# Shaping a minibinder against a bacterial permease subunit

The surface this binder covers is a sheet rich in aromatic and aliphatic side chains, bordered by helices and loops that carry charged groups. It belongs to a bacterial putative permease subunit of the TIGR03943 family.

Target sequence: KKSQYLKPDTSSYFSKSAYEKEMRTAADKYLSQDSIQITNENYMEVMEAIYDYPDEFEGKTIQFTGFVYNDPSHANSQFLFRFGIIHCIADSGVYGLLTKGNTRQYENNTWITAKGKLVNHYHKELKQNLPTLEIDSFTKVDKPENPYVYRAF

Starting binder, 68 residues: LTRAERYMAEIALLLAERFPDEILAFYNRRTGLFVVVSKEILKDFGITEEEFEALQRRRGYRPVPELQ

Folding the sequences together gives this model.
């Protein structure tokens, strides 16, 4: 039985050109906002847009909820992410951002709502600039009833 | 690979390296794509690690530790 394995949504995304058009449209929508509201429904769309257009999103304020893994290489940096599912568990991935400026530590797997400003920071281990959330505030929250996010676009 | 896919691949490798007791990652050499789950997510879906690995191998993926 293969009902849970990958059932690709490839009809609208087979070509790189079609994907880029969809992502450009999504990015333009969020770039028109001063403060971007991230929900369970748009989580993956917003994150992928940020990953594709990090320079354009720099300086935007965002707020999102995810679970934390502390970065053992950087005392005031965390990974804040959620697992995203495209079609089924077989094609799961991680979606989220590195964070900085956090003065409070939570244990790994703690759920946090974080708010801050997007800034591109050079990451030594990955040897590239990565979109990073400079924390204005964060608050411990309960694990969501549905802890996963899904691609809707 | 899109920029988003490359970013997610880099994060997947880092998480698998840093949290091997919590994170499973798989790589498809033909496509360049990764799959990443936590052991917790597999339990939530009622899938054993062995079943999930077998599924990924059938899809052409290999566990990240088997890649040089």
């Amino acid at each position: 039985k293969k009902s849970q394995y990958l059932k690709p949504d490839t009809s609208s995304y087979f070509s790189k050109s079609a994907y880029e058009k969809e992502m450009r449209t999504a990015a333009d929508k969020y770039l028109s906002q001063d403060s971007i509201q991230i929900t369970n429904e748009n989580y993956m769309e917003v994150m992928e847009a940020i990953y594709d257009y990090p320079d354009e999103f720099e300086g935007k304020t965002i707020q999102f909820t995810g679970f934390v893994y502390n970065d053992p290489s950087h005392a005031n940096s965390q990974f804040l992410f959620r697992f995203g599912i495209i079609h089924c568990i077989a094609d799961s991935g991680v979606y989220g951002l590195l964070t900085k400026g956090n003065t409070r530590q939570y244990e790994n797997n703690t759920w946090i709502t974080a708010k801050g400003k997007l800034v591109n920071h050079y990451h030594k281990e990955l040897k590239q600039n990565l979109p990073t959330l400079e924390i204005d505030s964060f608050t411990k929250v309960d694990k969501p009833e549905n802890p996963y996010v899904y691609r809707a676009f | 690979l899109t920029r988003a896919e490359r970013y997610m691949a880099e994060i997947a490798l880092l998480l698998a390296e840093r949290f091997p007791d919590e994170i499973l990652a798989f790589y498809n050499r033909r496509t360049g794509l990764f799959v990443v789950v936590s052991k917790e997510i597999l339990k939530d879906f009622g899938i054993t690690e062995e079943e999930f690995e077998a599924l990924q191998r059938r899809r052409g993926y290999r566990p990240v530790p088997e890649l040089q």

All structures and outcomes here are computational predictions, plausible but not verified by measurement. Each round mutates the working design, the best binder so far, and is judged against it.

## Round 1: I41M

Binder I41, in the second helix, rests against target F83, I89 and Y148. What does a longer, unbranched side chain do here?

Result: The modelled interface improves greatly, and I41M enters the working design. Methionine keeps those partners and also reaches target I85, probably because its flexible chain fills this hydrophobic patch more completely.

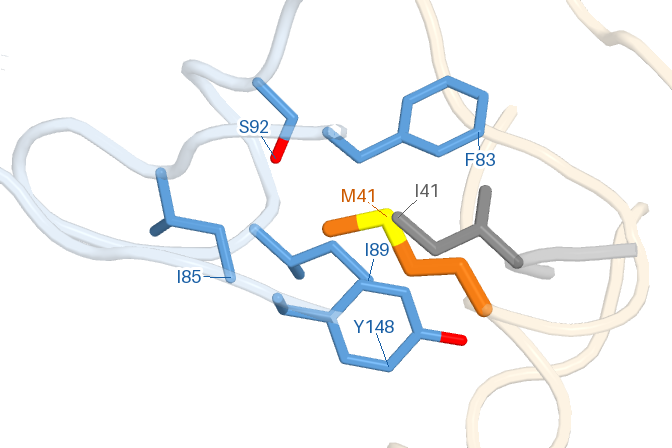
I41M beside target F83, I85, I89 and Y148, with the old side chain gray, the new one orange and target residues blue. Dashes in these pictures mark polar contacts in a single prediction; only those that persist from model to model count as bonds in the text.

## Round 2: F52W+L55F

In the binder's third helix, F52 touches target I89 and A90, and L55 touches A90. How does enlarging both play out?

Result: The prediction hardly moves, so neither mutation is kept. The larger rings meet the same partners, suggesting that this target loop offers them little extra surface.

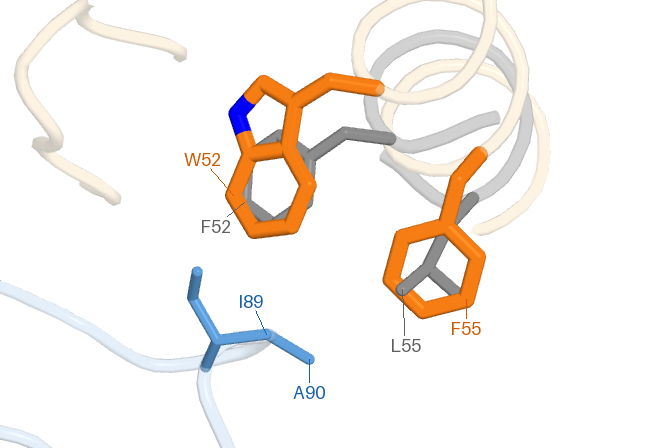
F52W+L55F with target I89 and A90.

## Round 3: F52M

Binder F52 lays its ring against target I89 and A90. Can methionine take its place?

Result: The predicted effect is neutral, and F52 stays. Methionine holds I89 but loses A90. Since tryptophan was also tolerated, the position seems to accept varied hydrophobic shapes.

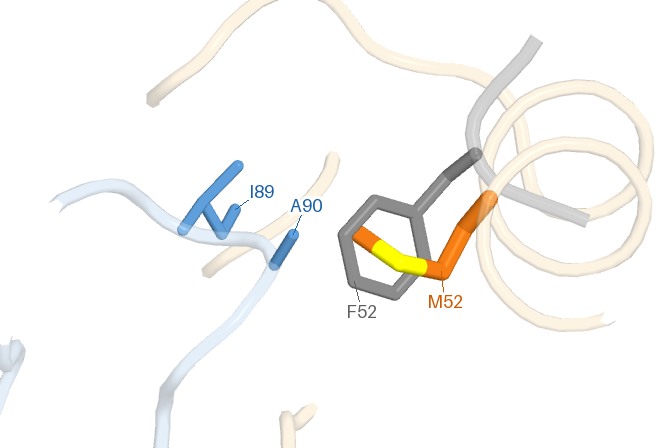
F52M with target I89 and A90.

## Round 4: R58Q+R59A

In the third helix, binder R58 has no lasting target contact. R59 leans on target A90, hydrogen-bonds to its backbone and forms a salt bridge with D91. What follows from replacing both arginines?

Result: The modelled interface is about as good as before, and the pair is set aside. Neither replacement engages the target. R59's lost bonds may be worth little because water competes for exposed polar groups.

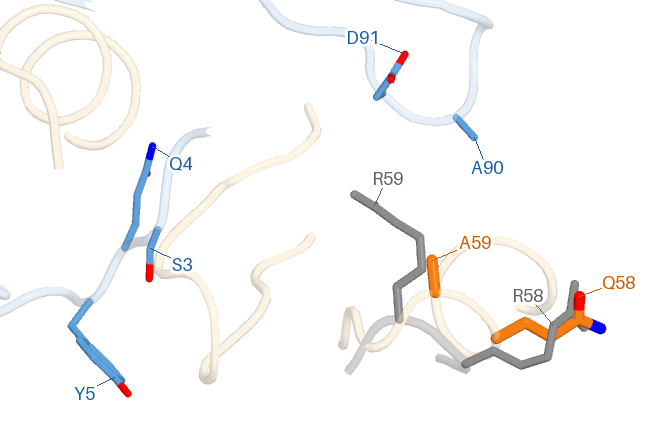
R58Q+R59A near target Y5, A90 and D91.

## Round 5: L15Y

From the first helix, binder L15 meets target Y69, F81 and V94. Does tyrosine suit this aromatic neighbourhood?

Result: No clear change is predicted, so leucine remains. Tyrosine adds contacts with target F67 and F83, and the contacts alone do not explain why this brings no gain.

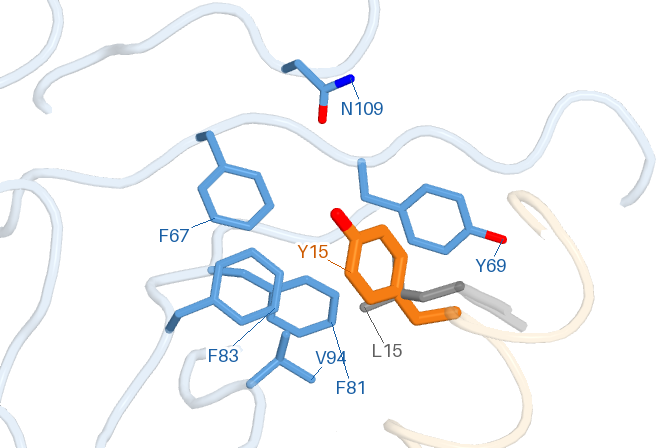
L15Y among target F67, Y69, F81, F83 and V94.

## Round 6: L55F

Binder L55 touches target A90. What does phenylalanine do here with F52 left alone?

Result: Again the predicted effect is neutral, and L55 is retained. The ring keeps A90 and meets target L6, but that residue lies near the chain's start and may be too mobile to offer much.

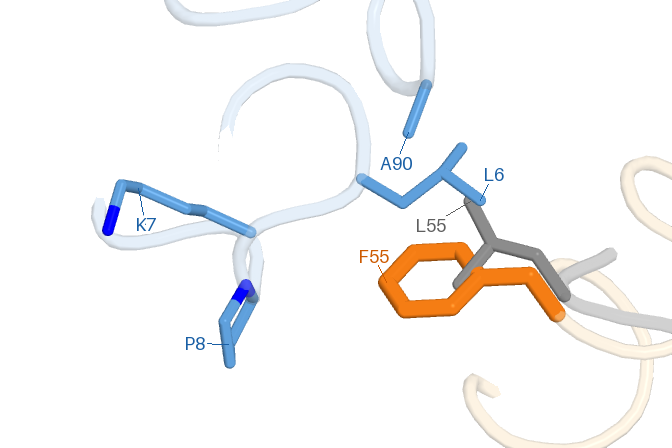
L55F with target L6, K7, P8 and A90.

## Round 7: S38T+D44E

Binder S38, on the second strand, sits against target F83. Binder D44, in the second helix, touches and hydrogen-bonds to target Y148. What if each gains a carbon?

Result: The modelled interface deteriorates, and both are dropped. Threonine contacts target Y69 instead of F83. Glutamate keeps the Y148 hydrogen bond and pairs with target K143, while binder E40 loses its own bridge to that lysine. Crowding at 38 or competition for K143 could be responsible.

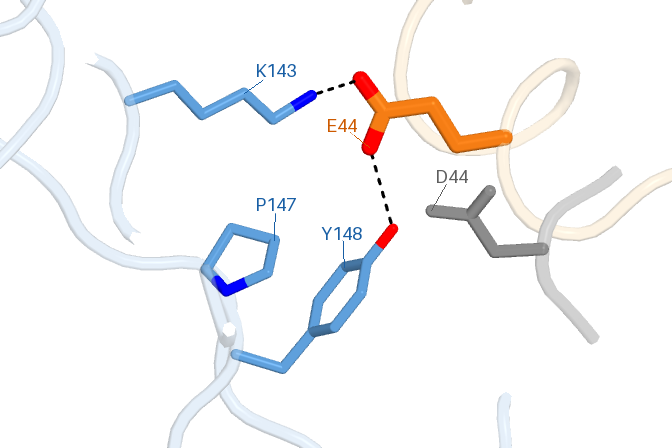
D44E with target K143, P147 and Y148.

## Round 8: F34H

Binder F34, on the second strand, only grazes target S92. Does a more polar ring matter?

Result: The prediction is essentially unchanged, and F34 stays. Histidine is just as marginal a neighbour of S92, so this side chain probably contributes little to the interface.

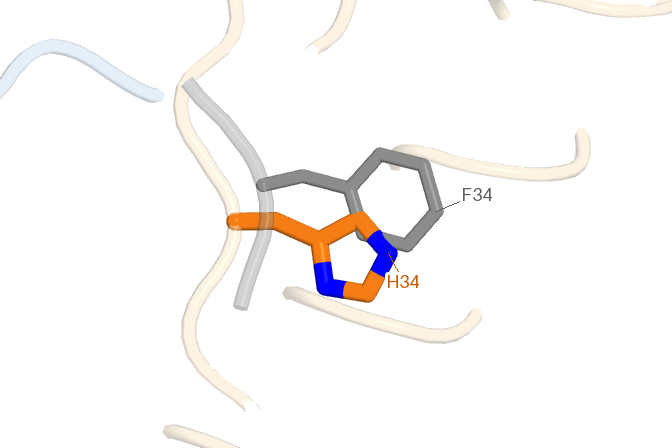
F34H, with no target residue near enough to be drawn.

## Round 9: E10I+V36A

Binder E10, in the first helix, lies against target L126. Binder V36, on the second strand, shares a backbone hydrogen bond with target S92. How do isoleucine and alanine fare in their places?

Result: The predicted effect is positive, and both join the working design. The L126 contact and the backbone bond persist, while binder L15 shifts from target Y69 to F79. Isoleucine may suit a leucine partner better than a charged group does, and alanine may let the strand settle, but neither is tested alone.

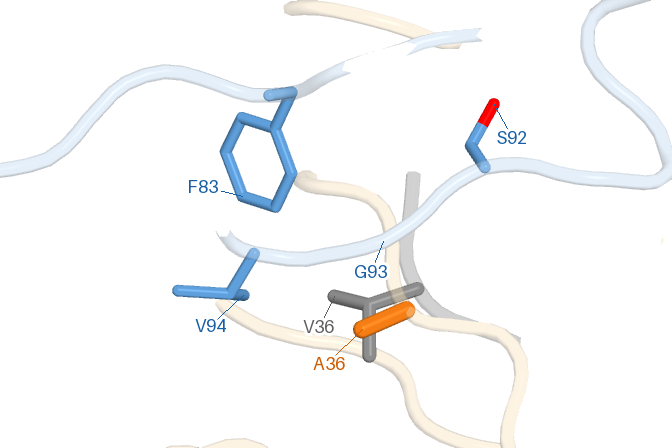
V36A beside target F83, S92, G93 and V94.

## Round 10: F19Q

Binder F19, in the loop after the first helix, rests on target Y69. What happens with an amide in place of the ring?

Result: The modelled interface holds level, and F19 is kept. Glutamine still meets Y69. Binder E22 and I23 lose interactions with that tyrosine, while binder I11 gains target F79 and F81, so the shifts may cancel.

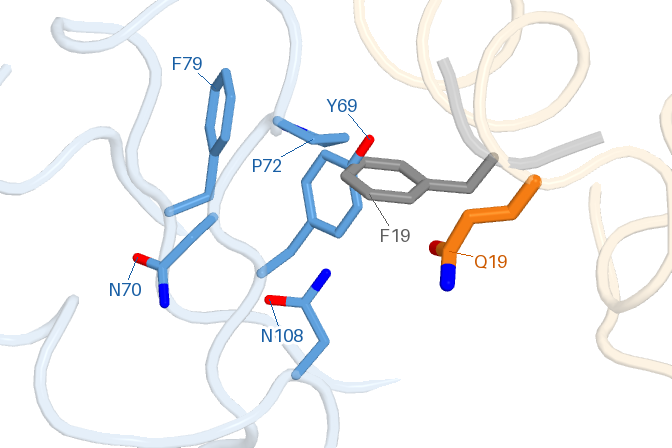
F19Q near target Y69, P72 and F79.

## Round 11: S38L

Binder S38 places a small polar side chain against target F83. Is leucine a match for this aromatic surface?

Result: The predicted effect is strongly negative, and serine stays. Leucine touches target F67, Y69 and F83, but binder I23 loses target Y69, binder I47 loses I89, and binder E40 loses its K143 salt bridge. The extra bulk probably displaces the surrounding interface, which would also fit the setback involving threonine.

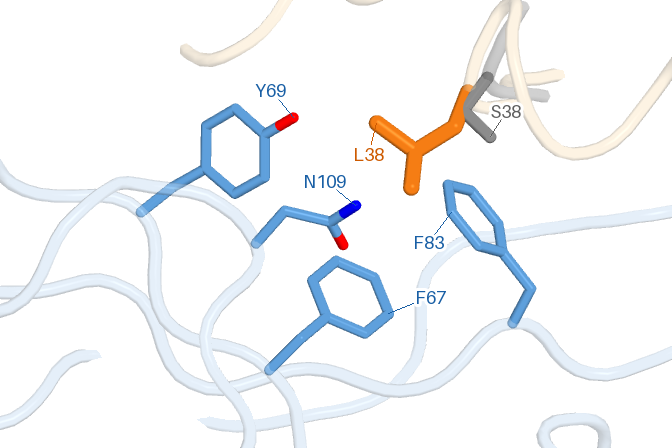
S38L among target F67, Y69, F83 and N109.

## Round 12: R3M

Binder R3 begins the first helix and touches target P54. What does an uncharged chain of similar reach do?

Result: Little changes in the prediction, so R3 remains. Methionine merely brushes target Y51 and D52, suggesting that the P54 contact is dispensable.

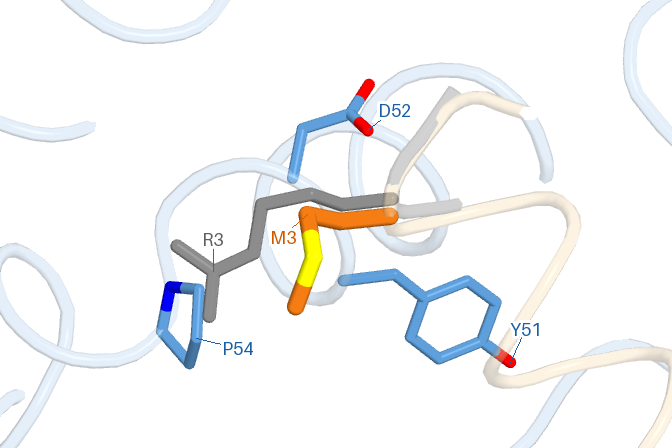
R3M near target Y51, D52 and P54.

## Round 13: F45Y+L55Q

Binder F45, in the second helix, nestles against target I85, I89 and Y148, while binder L55 touches A90. How does the interface respond to polar groups at both?

Result: In the model it deteriorates, and the pair is discarded. Tyrosine keeps the ring's contacts and hydrogen-bonds to target Y150, whereas glutamine scarcely reaches A90. Lost hydrophobic cover at 55 or the cost of burying a hydroxyl at 45 may be the cause.

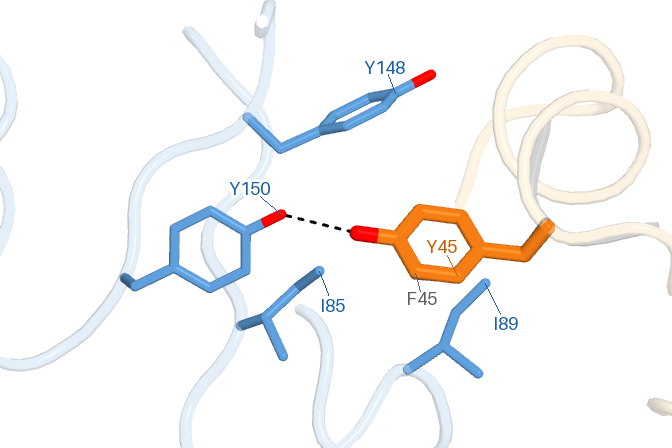
F45Y with target I85, I89, Y148 and Y150.

## Round 14: Y7F

Binder Y7, in the first helix, lies against target Y51, L130 and P131 and hydrogen-bonds to the backbone of G96. What is its hydroxyl worth?

Result: Removing it has no clear predicted effect, and tyrosine is retained. Phenylalanine loses the hydrogen bond but keeps the ring's partners, so the ring probably does most of the work.

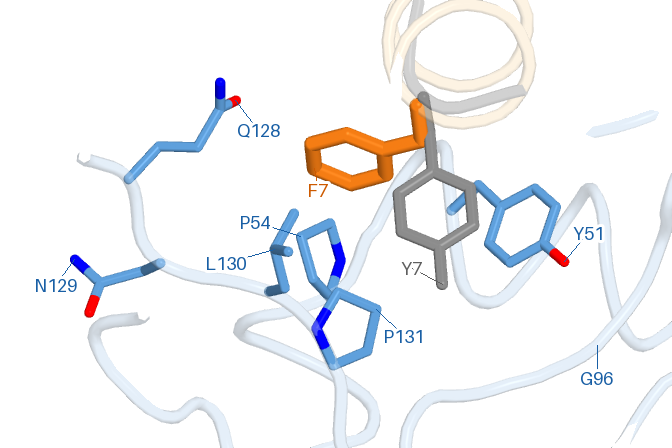
Y7F with target Y51, G96, L130 and P131.

## Round 15: M8F

Next along the helix, binder M8 contacts target Y51 and Y95. How does a rigid ring compare?

Result: The two come out about even in the model, and M8 stays. Phenylalanine adds target M47 and E48, but binder Y7 loses target P131, which may offset the gain.

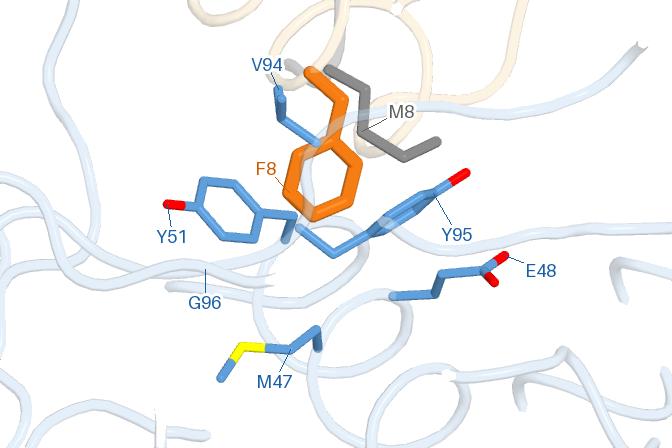
M8F with target M47, E48, Y51 and Y95.

## Round 16: I11M

Binder I11, in the first helix, now makes only glancing contact with target F79 and V94. What does methionine change?

Result: The modelled interface improves, and I11M is carried forward. Methionine settles against target F79, V94, L97 and L98. Binder Y7 gains hydrogen bonds to the backbone of target L98 and P131, and binder I10 reaches L130. The longer chain likely fills a hydrophobic gap and helps seat the helix.

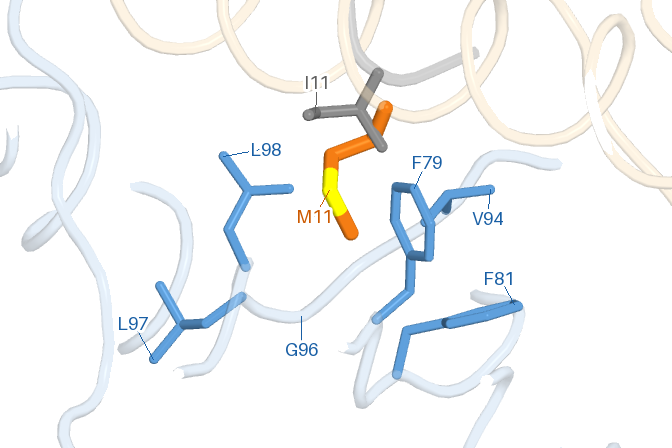
I11M among target F79, V94, L97 and L98.

## Round 17: E22M

Binder E22, in the loop before the first strand, touches target Y69 and hydrogen-bonds to it. How does methionine serve here?

Result: The predicted effect is negative, so glutamate stays. Methionine still touches Y69 but loses the hydrogen bond, and binder M11 slips from target L97. The tyrosine's hydroxyl probably favors a polar partner.

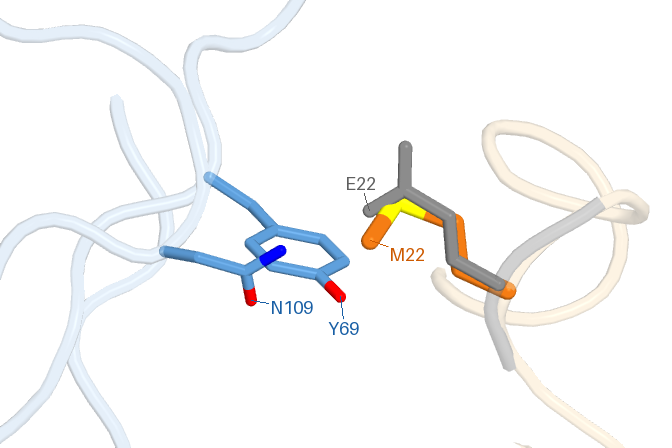
E22M with target Y69 and N109.

## Round 18: R6L

Binder R6, in the first helix, just skims target Q128. Does a hydrophobic side chain make a difference?

Result: None of note appears in the model, and R6 is kept. Leucine likewise only skims Q128, apparently finding no surface to bury.

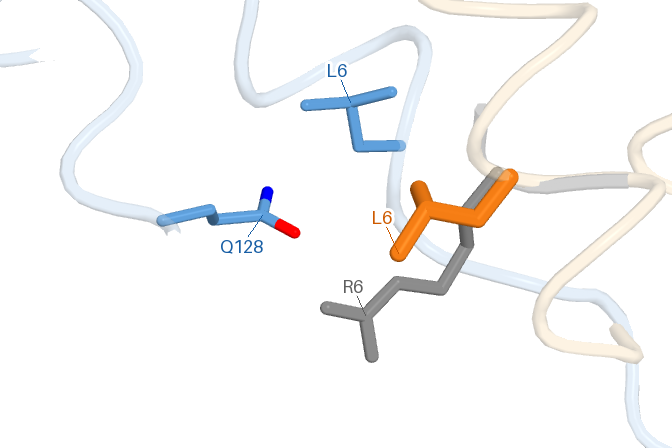
R6L near target L6 and Q128.

## Round 19: R6D

Binder R6 carries a positive charge at the fringe of target Q128. What does reversing that charge do?

Result: The predicted effect is neutral, and the working design stands. Aspartate makes no persistent target contact. Together with the leucine result, this suggests that the target is largely indifferent to position 6.

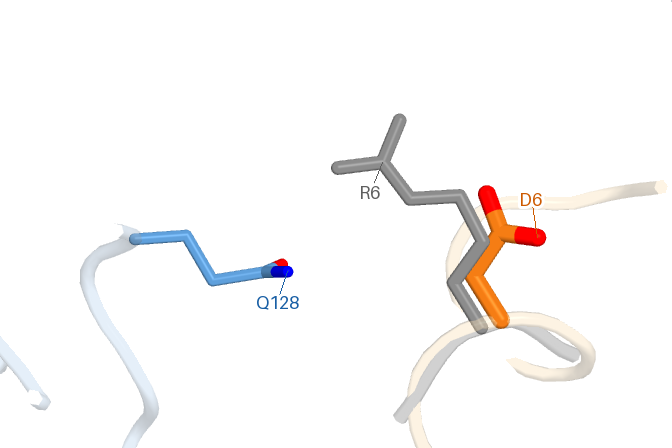
R6D near target Q128.

## What this target wants from a binder

The best design carries E10I+I11M+V36A+I41M. Its modelled interface is greatly improved over the start and is predicted with confidence.

Final binder: LTRAERYMAIMALLLAERFPDEILAFYNRRTGLFVAVSKEMLKDFGITEEEFEALQRRRGYRPVPELQ

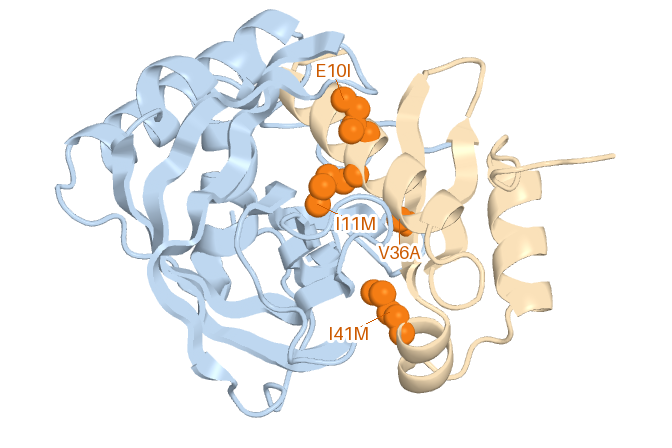
The final complex, with the target pale blue, the binder pale orange and side chains that differ from the start as orange spheres.

The predictions favor long, flexible hydrophobic side chains in two places: methionine at binder position 41, against target F83, I85, I89 and Y148, and methionine at 11, against target F79, V94, L97 and L98. Isoleucine at 10 and alanine at 36 are favored as a pair, with the backbone at 36 bonded to target S92.

Around these, the modelled interface rests on an aromatic ring at binder position 7 and hydrophobic side chains at 8, 15, 45, 52 and 55, although enlarging those at 8, 15, 52 and 55 brings no predicted gain. Glutamate is preferred to methionine at 22, where it hydrogen-bonds to target Y69. Binder positions 3, 6, 19, 34, 58 and 59 tolerate the replacements tried.

Above all, the predictions argue against bulk at binder position 38, where the small serine fares best. They also disfavor the combinations S38T+D44E and F45Y+L55Q. Added contacts appear to help most when they fill a gap without displacing their neighbours.